The target was a bacterial protein containing a uracil-DNA glycosylase-like domain, and the sequence shown may cover only that domain. Its binding site combined hydrophobic side chains from strands and helices with serine-rich loops and several positively charged residues.

Target sequence: MREYHLIEPVYNKSSKILILGSFPSVKSREANFFYHHPQNRFWKILANIYNTELPETIIEKKEFLINQHIAVWDVIASCEIKGSSDSSITNVEVNDLKKIIDQSQITHIYTNGNLADRLYHRYFDEIIDLPVTKLPSSSPANASYSLTKLISFWKEIKSL

The starting design, a 63-residue minibinder: QPPDYYFEDGKLVLDPNFAGRLAELMEKQRQGLLTDDDMVELDAAFEQWMLGQLDEEDRRAAQ

Predicted starting complex, target first:
Amino acid sequence: MREYHLIEPVYNKSSKILILGSFPSVKSREANFFYHHPQNRFWKILANIYNTELPETIIEKKEFLINQHIAVWDVIASCEIKGSSDSSITNVEVNDLKKIIDQSQITHIYTNGNLADRLYHRYFDEIIDLPVTKLPSSSPANASYSLTKLISFWKEIKSL
Amino acid sequence: QPPDYYFEDGKLVLDPNFAGRLAELMEKQRQGLLTDDDMVELDAAFEQWMLGQLDEEDRRAAQ
Repeated sequence: MREYHLIEPVYNKSSKILILGSFPSVKSREANFFYHHPQNRFWKILANIYNTELPETIIEKKEFLINQHIAVWDVIASCEIKGSSDSSITNVEVNDLKKIIDQSQITHIYTNGNLADRLYHRYFDEIIDLPVTKLPSSSPANASYSLTKLISFWKEIKSL
Repeated sequence: QPPDYYFEDGKLVLDPNFAGRLAELMEKQRQGLLTDDDMVELDAAFEQWMLGQLDEEDRRAAQ
């Protein structure tokens, strides 16, 4: 079965950092926008760090990212999953991260969680020469990290 | 032939790849039956399965 990432990246020529996930959640794919599951803490983290109201609509979320010079995308564009005893990820297609980096002012990459970090280093280490920092995942599955603890780690993204 | 689960000290332990549970959740997705909690579990199961595949590939490459 092949899974597709159809969500357009959020960025423009003024974007300064890239926050990179692995592959969009089920809820995000349904909404066609990043981090849309109501239990995902991504937007609450950002609103806290930037001392703003929580963006709620997709338009507000896009405007927030653009205004704060934050680009958002994921590593995987599509992949196939084989359900067998020798299961493997096959035919992985990655997003063209270099294209958006070359069209912007991105100078630092932040990987949202362990999987995004592992995938980034596997596919882009030899292609992209930028500093990369792994952040604790904003996902509700990362239950050991409270919102306060996530914010303390994520504050790094606001460096000028 | 690795199983999707095994017993350790009489306890059921699910294989880190969770291939059987992942397949169940993907079928619920196909049928439109996922709850919000199911969606969190599906995403976590997929992430765990992918990390396991990457760990295995890294182990093979280090030989």

The binder's second helix made most of the contacts, running from the target's Lys27 and His37, past Ile81, Ile89 and Leu115, to Arg118 and Arg122. All structures and binding effects were computed, not measured, and remain predictions however plausible.

## Trial 1: Position 15

The first mutation put leucine in place of Asp15, a binder loop residue with no stable target contact. Applied to this binder, it was predicted to be neutral for binding. Leucine found no partner either, which probably explained the result, and the starting design remained the running best.

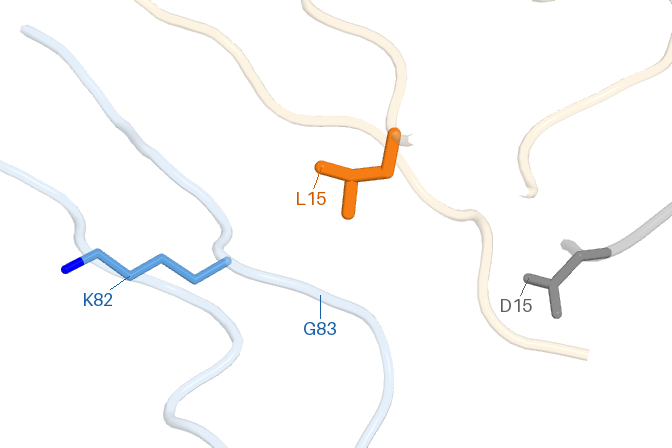
Leucine (orange) in place of Asp15 (gray, from the old binder overlaid on the new pose), with target Lys82 and Gly83 (blue). The close-ups each come from a single predicted structure, whose polar contacts are dashed; the description keeps to bonds found in a majority of the models.

## Trial 2: Position 49

Tyrosine went in place of Trp49, which lay against target Ile81, Ser87 and Ser88. The resulting binder was likely on par with the running best and was not kept. Tyrosine lost Ser87 but hydrogen-bonded to the backbone of target Lys82, apparently an even trade.

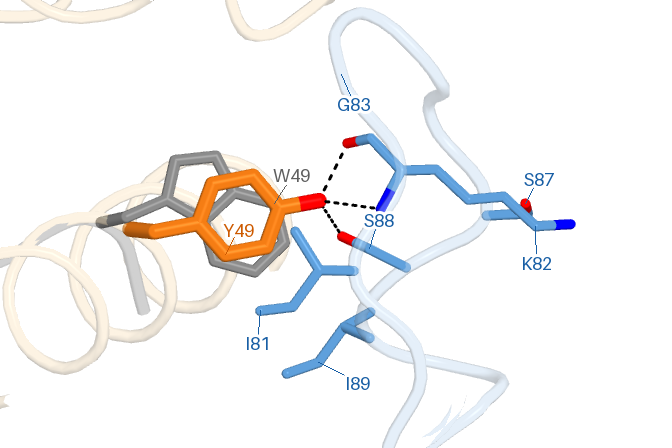
Tyrosine in place of Trp49, with target Ile81, Lys82, Ser87 and Ser88.

## Trial 3: Positions 40, 54, 57 and 58

This trial examined leucine in place of Val40, glutamate in place of Leu54, arginine in place of Glu57 and glutamine in place of Asp58. Val40 had touched target His37 and Pro140, while the others engaged Arg118, Leu119 and Arg122. Predicted binding was essentially unaffected, and the running best stood.

Glu54 formed a salt bridge with target Arg122, but Arg57 brought a like charge beside it. Gln58 made only a hydrogen bond to Arg118, and Leu40 lost Pro140. Gains and losses may have cancelled.

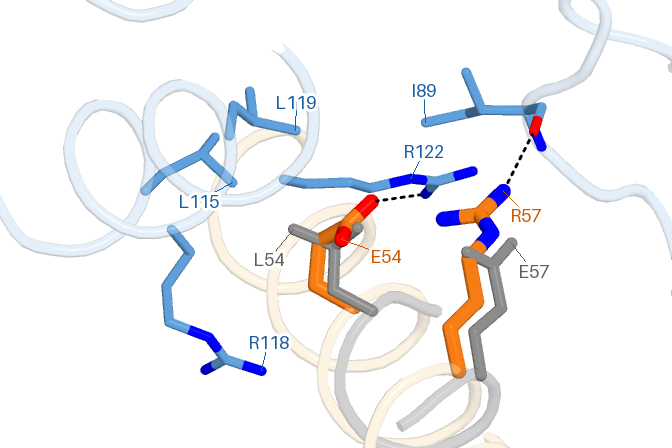
Glutamate in place of Leu54 and arginine in place of Glu57, with target Arg118, Leu119 and Arg122.

## Trial 4: Position 20

Alanine went in place of Gly20, a first-helix residue with no lasting target contact. With this mutation included, the binder was predicted to outbind the running best by a wide margin, and it was carried forward.

Alanine made no lasting contact either, so the interface did not explain the gain. It favors helices more than flexible glycine does and may have steadied the binder's fold.

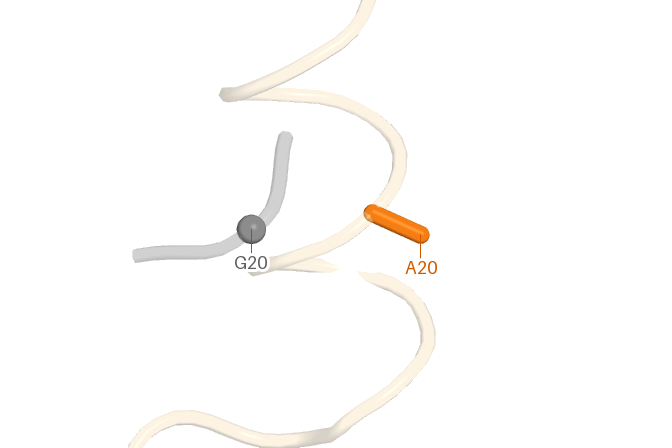
Alanine in place of Gly20, with no target residue near enough to show.

## Trial 5: Positions 26, 43, 53 and 58

The mutations were tyrosine in place of Met26, phenylalanine in place of Asp43, histidine in place of Gln53 and alanine in place of Asp58. On the target, Met26 had grazed Ile81, Asp43 had touched Ser25 and hydrogen-bonded to the Val26 backbone, Gln53 had met Ser88 and Ile89, and Asp58 had paired with Arg118 and Arg122. The set was predicted to be highly detrimental and was dropped.

Tyr26 still only grazed Ile81, Phe43 lost the hydrogen bond, and His53 and Ala58 disengaged. The lost polar interactions were a plausible cause, though no single mutation could be blamed.

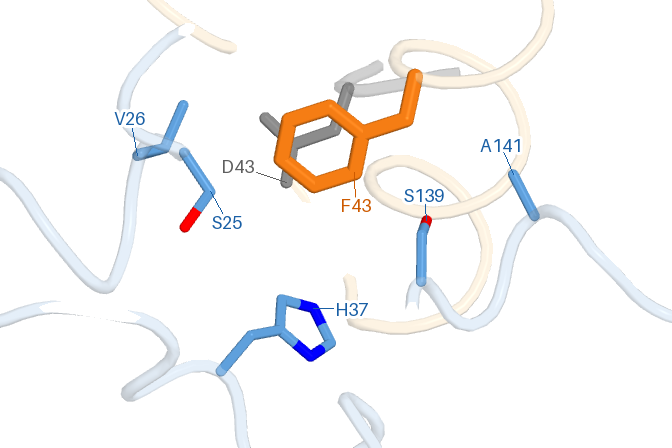
Phenylalanine in place of Asp43, with target Ser25, Val26 and His37.

## Trial 6: Positions 39, 51, 53 and 60

Alanine went in place of Met39, aspartate in place of Leu51, glutamate in place of Gln53 and leucine in place of Arg60. Met39 had touched target Val26 and Lys27, Leu51 had met Leu115, and Gln53 had met Ser88 and Ile89, while Arg60 had no partner. This binder was likely level with the running best and was not adopted.

Asp51 gained a salt bridge to target Arg118 and Glu53 a hydrogen bond to the Ile89 backbone. Lost packing, including that of position 39 against Val26, may have offset them.

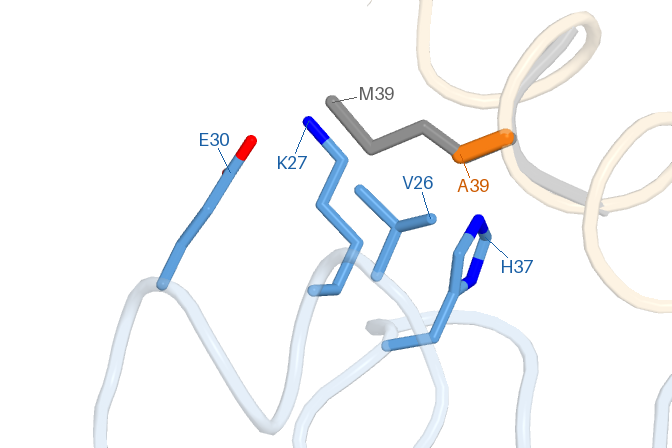
Alanine in place of Met39, with target Val26 and Lys27.

## Trial 7: Positions 14, 43, 57 and 58

This trial examined methionine in place of Leu14, glutamate in place of Asp43, proline in place of Glu57 and asparagine in place of Asp58. Leu14 had no steady partner, Asp43 held the target's Val26 backbone, and the other two acids made salt bridges to its arginines. Predicted binding was greatly diminished, and the set was discarded.

The longer Glu43 bonded to target Ser139 instead, while Pro57 and Asn58 lost the salt bridges. Proline may also have disrupted the helix.

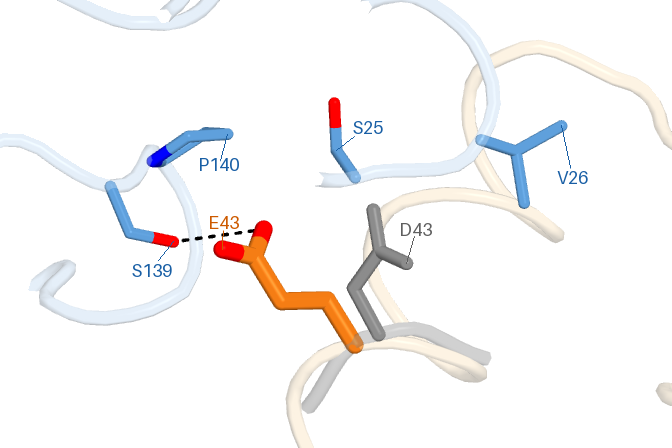
Glutamate in place of Asp43, with target Ser25, Val26 and Ser139.

## Trial 8: Position 51

Methionine went in place of Leu51, which rested on target Leu115. With it, the binder was expected to track the running best closely, and leucine stayed. Methionine also reached target Asn114 and Arg118, but the wider contact apparently added little.

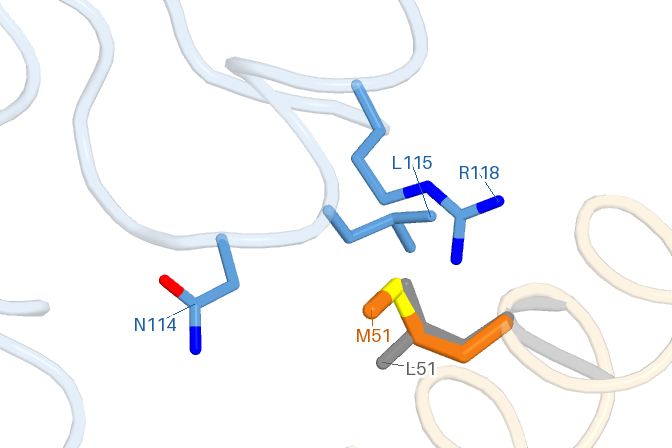
Methionine in place of Leu51, with target Asn114, Leu115 and Arg118.

## Trial 9: Positions 14, 49, 50 and 51

The mutations were phenylalanine in place of Leu14, isoleucine in place of Trp49, leucine in place of Met50 and aspartate in place of Leu51. Leu14 had lacked a partner, Trp49 had covered target Ile81 and Ser87 through Ile89, Met50 had touched Ile76, Ile89 and Leu115, and Leu51 had met Leu115. Together they were predicted to be beneficial, and all four were carried forward.

Phe14 reached target Ser87, Ile49 and Leu50 both sat against Ile89, and Asp51 made a salt bridge and a backbone hydrogen bond with Arg118. The binder's Met26 also settled onto Ile81 and Gly83. Compact side chains may have allowed a closer fit, but the credit belonged to the set, and Asp51 had already appeared in a neutral combination.

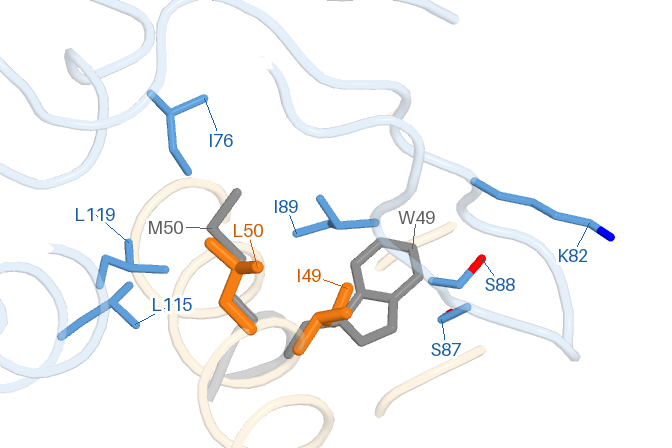
Isoleucine in place of Trp49 and leucine in place of Met50, with target Ser88, Ile89 and Leu115.

## Trial 10: Positions 36 and 55

Glutamine went in place of Asp36 and glycine in place of Asp55. These aspartates had formed salt bridges with target Lys27 and Arg118, respectively. The result was likely a far poorer binder than the running best and was dropped.

Both bridges vanished, although Gln36 kept a backbone hydrogen bond with target His37 and touched Pro38. Lost charge pairing and a helix loosened by glycine could both have contributed.

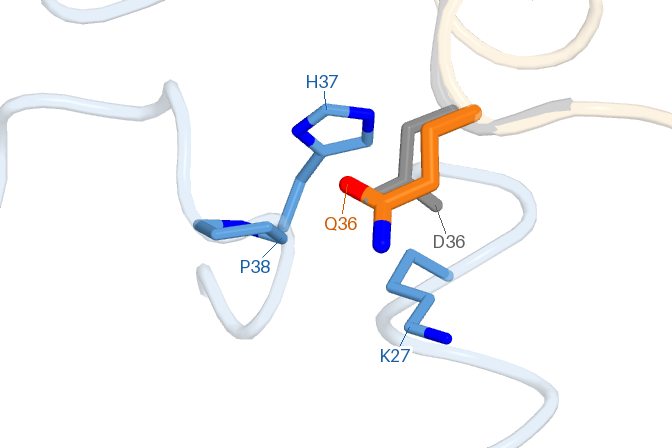
Glutamine in place of Asp36, with target Lys27, His37 and Pro38.

## Trial 11: Positions 34 and 49

This trial examined glutamate in place of Leu34, a loop residue that brushed target Val26, and leucine in place of Ile49, which met Ser88 and Ile89. Modelled binding was sharply diminished, so neither was kept.

Glu34 lay near target Glu30, suggesting repulsion. Leu49 traded Ser88 for Ser87, and the binder's Phe46 lost contact with target Phe23, Cys79 and Ile89, another possible cost.

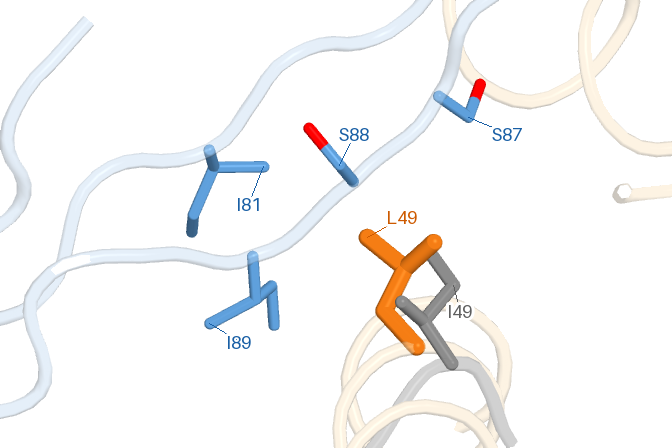
Leucine in place of Ile49, with target Ser87, Ser88 and Ile89.

## Trial 12: Positions 22, 29, 49 and 50

Glutamine went in place of Leu22, tyrosine in place of Gln29, tryptophan in place of Ile49 and methionine in place of Leu50. From the first helix, Leu22 had touched target Gly83, and Gln29 had skimmed Glu3, Val26 and Arg29. The other two had covered Ser88, Ile89 and Leu115. With these mutations, the binder was predicted to fall far short of the running best, which stood.

The binder shifted on the target, Gln22 and Tyr29 had no stable partners, and Trp49 and Met50 lost Ile89. Disturbed packing along both helices was a likely reason.

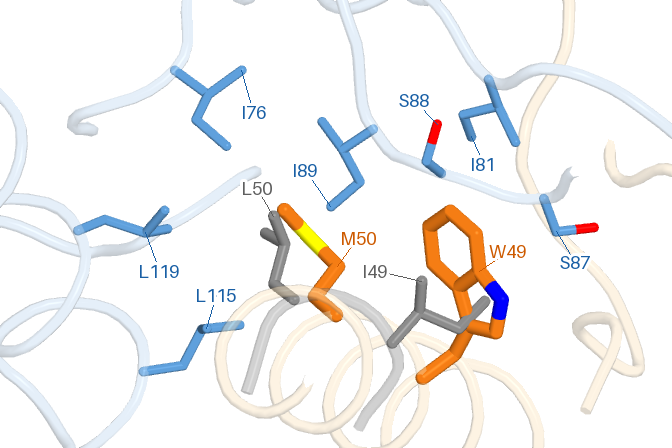
Methionine in place of Leu50 and tryptophan in place of Ile49, with target Ile81, Ile89 and Leu115.

## Trial 13: Positions 22 and 39

Phenylalanine went in place of Leu22, which touched target Gly83, and alanine in place of Met39, which touched Val26 and Lys27. The pair was predicted to benefit binding and was carried forward.

Phe22 spread across target Ile81, Gly83 and Ser87, while Ala39 retained only Lys27 and the binder's Gln29 settled against Val26. A flat ring plausibly suited the exposed backbone around the glycine, although neither mutation was tested alone.

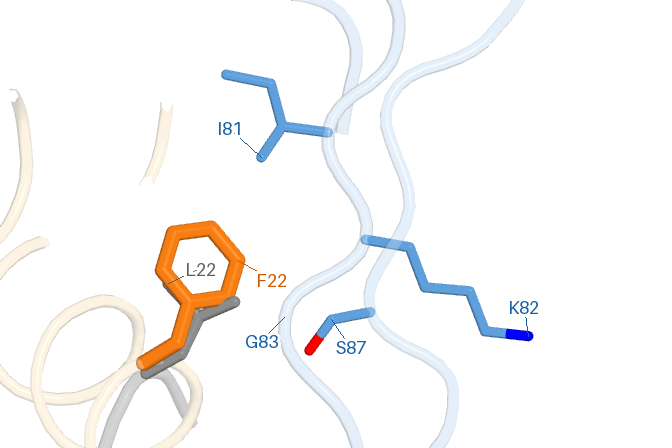
Phenylalanine in place of Leu22, with target Ile81, Gly83 and Ser87.

## Trial 14: Positions 36 and 58

The mutations were tyrosine in place of Asp36, which paired with target Lys27, and tryptophan in place of Asp58, which paired with Arg118 and Arg122. This binder was likely comparable to the running best and was not retained.

Trp58 found no partner, but Tyr36 lay against target Lys27, His37 and Pro38. That packing may have compensated for the missing salt bridges.

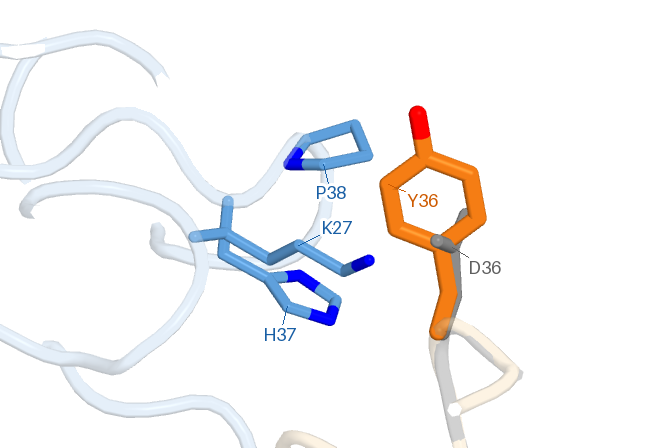
Tyrosine in place of Asp36, with target Lys27, His37 and Pro38.

## Trial 15: Position 19

This trial examined valine in place of Ala19, a first-helix residue that grazed target Ser87. Predicted binding was about unchanged, and alanine stayed. Valine brushed target Ser84, Ser85 and Ser87, probably too lightly to matter.

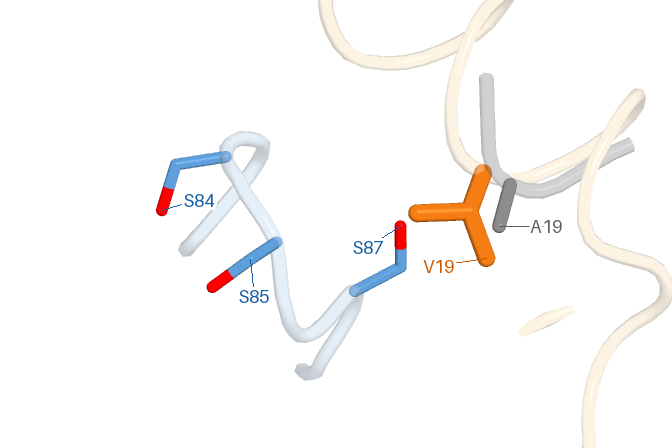
Valine in place of Ala19, with target Ser84, Ser85 and Ser87.

## Trial 16: Positions 23, 40, 43 and 50

Histidine went in place of Ala23, asparagine in place of Val40, tyrosine in place of Asp43 and isoleucine in place of Leu50. On the target, Ala23 had skimmed Gly83 and Ser84, Val40 had met His37, Pro140 and Ala141, Asp43 had held the Val26 backbone, and Leu50 had touched Ile89 and Leu115. With this set, the binder was expected to underperform the running best, and it was set aside.

His23 hydrogen-bonded to target Ser84, Asn40 to His37 and Gln39, and Tyr43 to Ser22 and Phe23, which Ile50 also reached. These gains apparently did not repay losses that included the Val26 bond and the packing against Pro140 and Ala141.

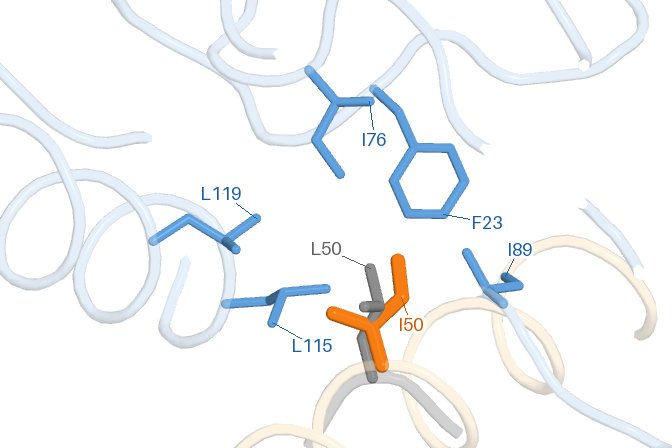
Isoleucine in place of Leu50, with target Phe23, Ile89 and Leu115.

## Trial 17: Positions 23, 29, 49 and 51

The mutations were proline in place of Ala23, tyrosine in place of Gln29, tryptophan in place of Ile49 and leucine in place of Asp51. Ala23 had skimmed target Gly83 and Ser84, Gln29 had touched Val26, Ile49 had met Ser88 and Ile89, and Asp51 had paired with Arg118. The combination was predicted to be strongly detrimental and was dropped.

The binder shifted, with Tyr29 still on Val26 but Trp49 now on Ile81 and Leu51 on Leu115. Its Phe22 lost all three target contacts, perhaps because the neighboring proline distorted the first helix.

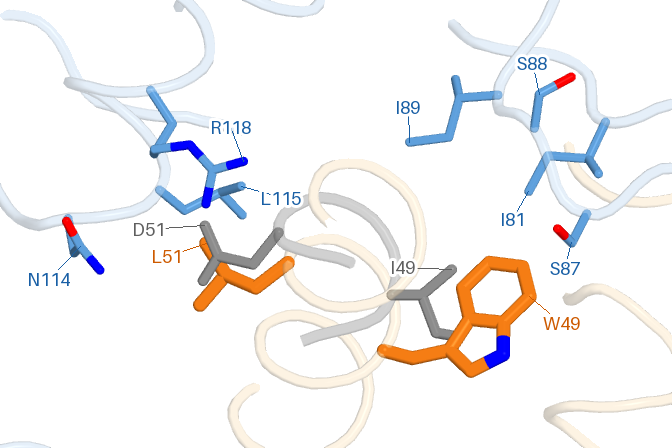
Leucine in place of Asp51 and tryptophan in place of Ile49, with target Ile81, Ile89, Leu115 and Arg118.

## What the predictions favored

The overall best design came from trial 13 and was predicted to bind far better than the start. It carried Phe14, Ala20, Phe22, Ala39, Ile49, Leu50 and Asp51.

Final sequence: QPPDYYFEDGKLVFDPNFAARFAELMEKQRQGLLTDDDAVELDAAFEQILDGQLDEEDRRAAQ

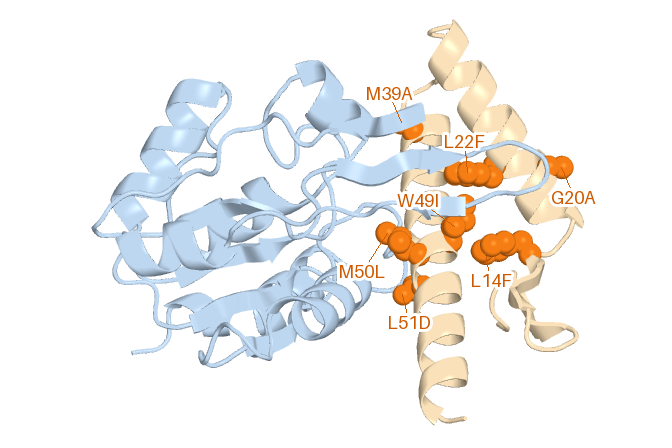
The final complex, with the target pale blue, the binder pale orange and side chains that differ from the start as orange spheres.

The predictions favored a hydrophobic center, with the binder's Phe46 against target Phe23, Cys79, Ile81 and Ile89, and compact Ile49 and Leu50 around Ile89. In the first helix they favored aromatic Phe22 and Met26 over target Ile81 and Gly83. Helix-forming Ala20, despite making no steady contact, was the only mutation to give a predicted gain on its own.

Around that center, they favored Val40 against target His37 and Pro140, and a short acidic Asp43 bonded to the Val26 backbone. Every set that replaced Asp43 fared worse, though none isolated it. Asp36 suited target Lys27, and Asp51, Asp55 and Asp58 suited the Arg118 and Arg122 patch, although the acids at 36 and 58 were replaceable in one combination.

On the evidence of combined mutations, the predictions argued against proline or glycine within the helices, an acid near target Glu30, a return to bulky tryptophan at position 49, and giving up salt bridges without compensating contacts.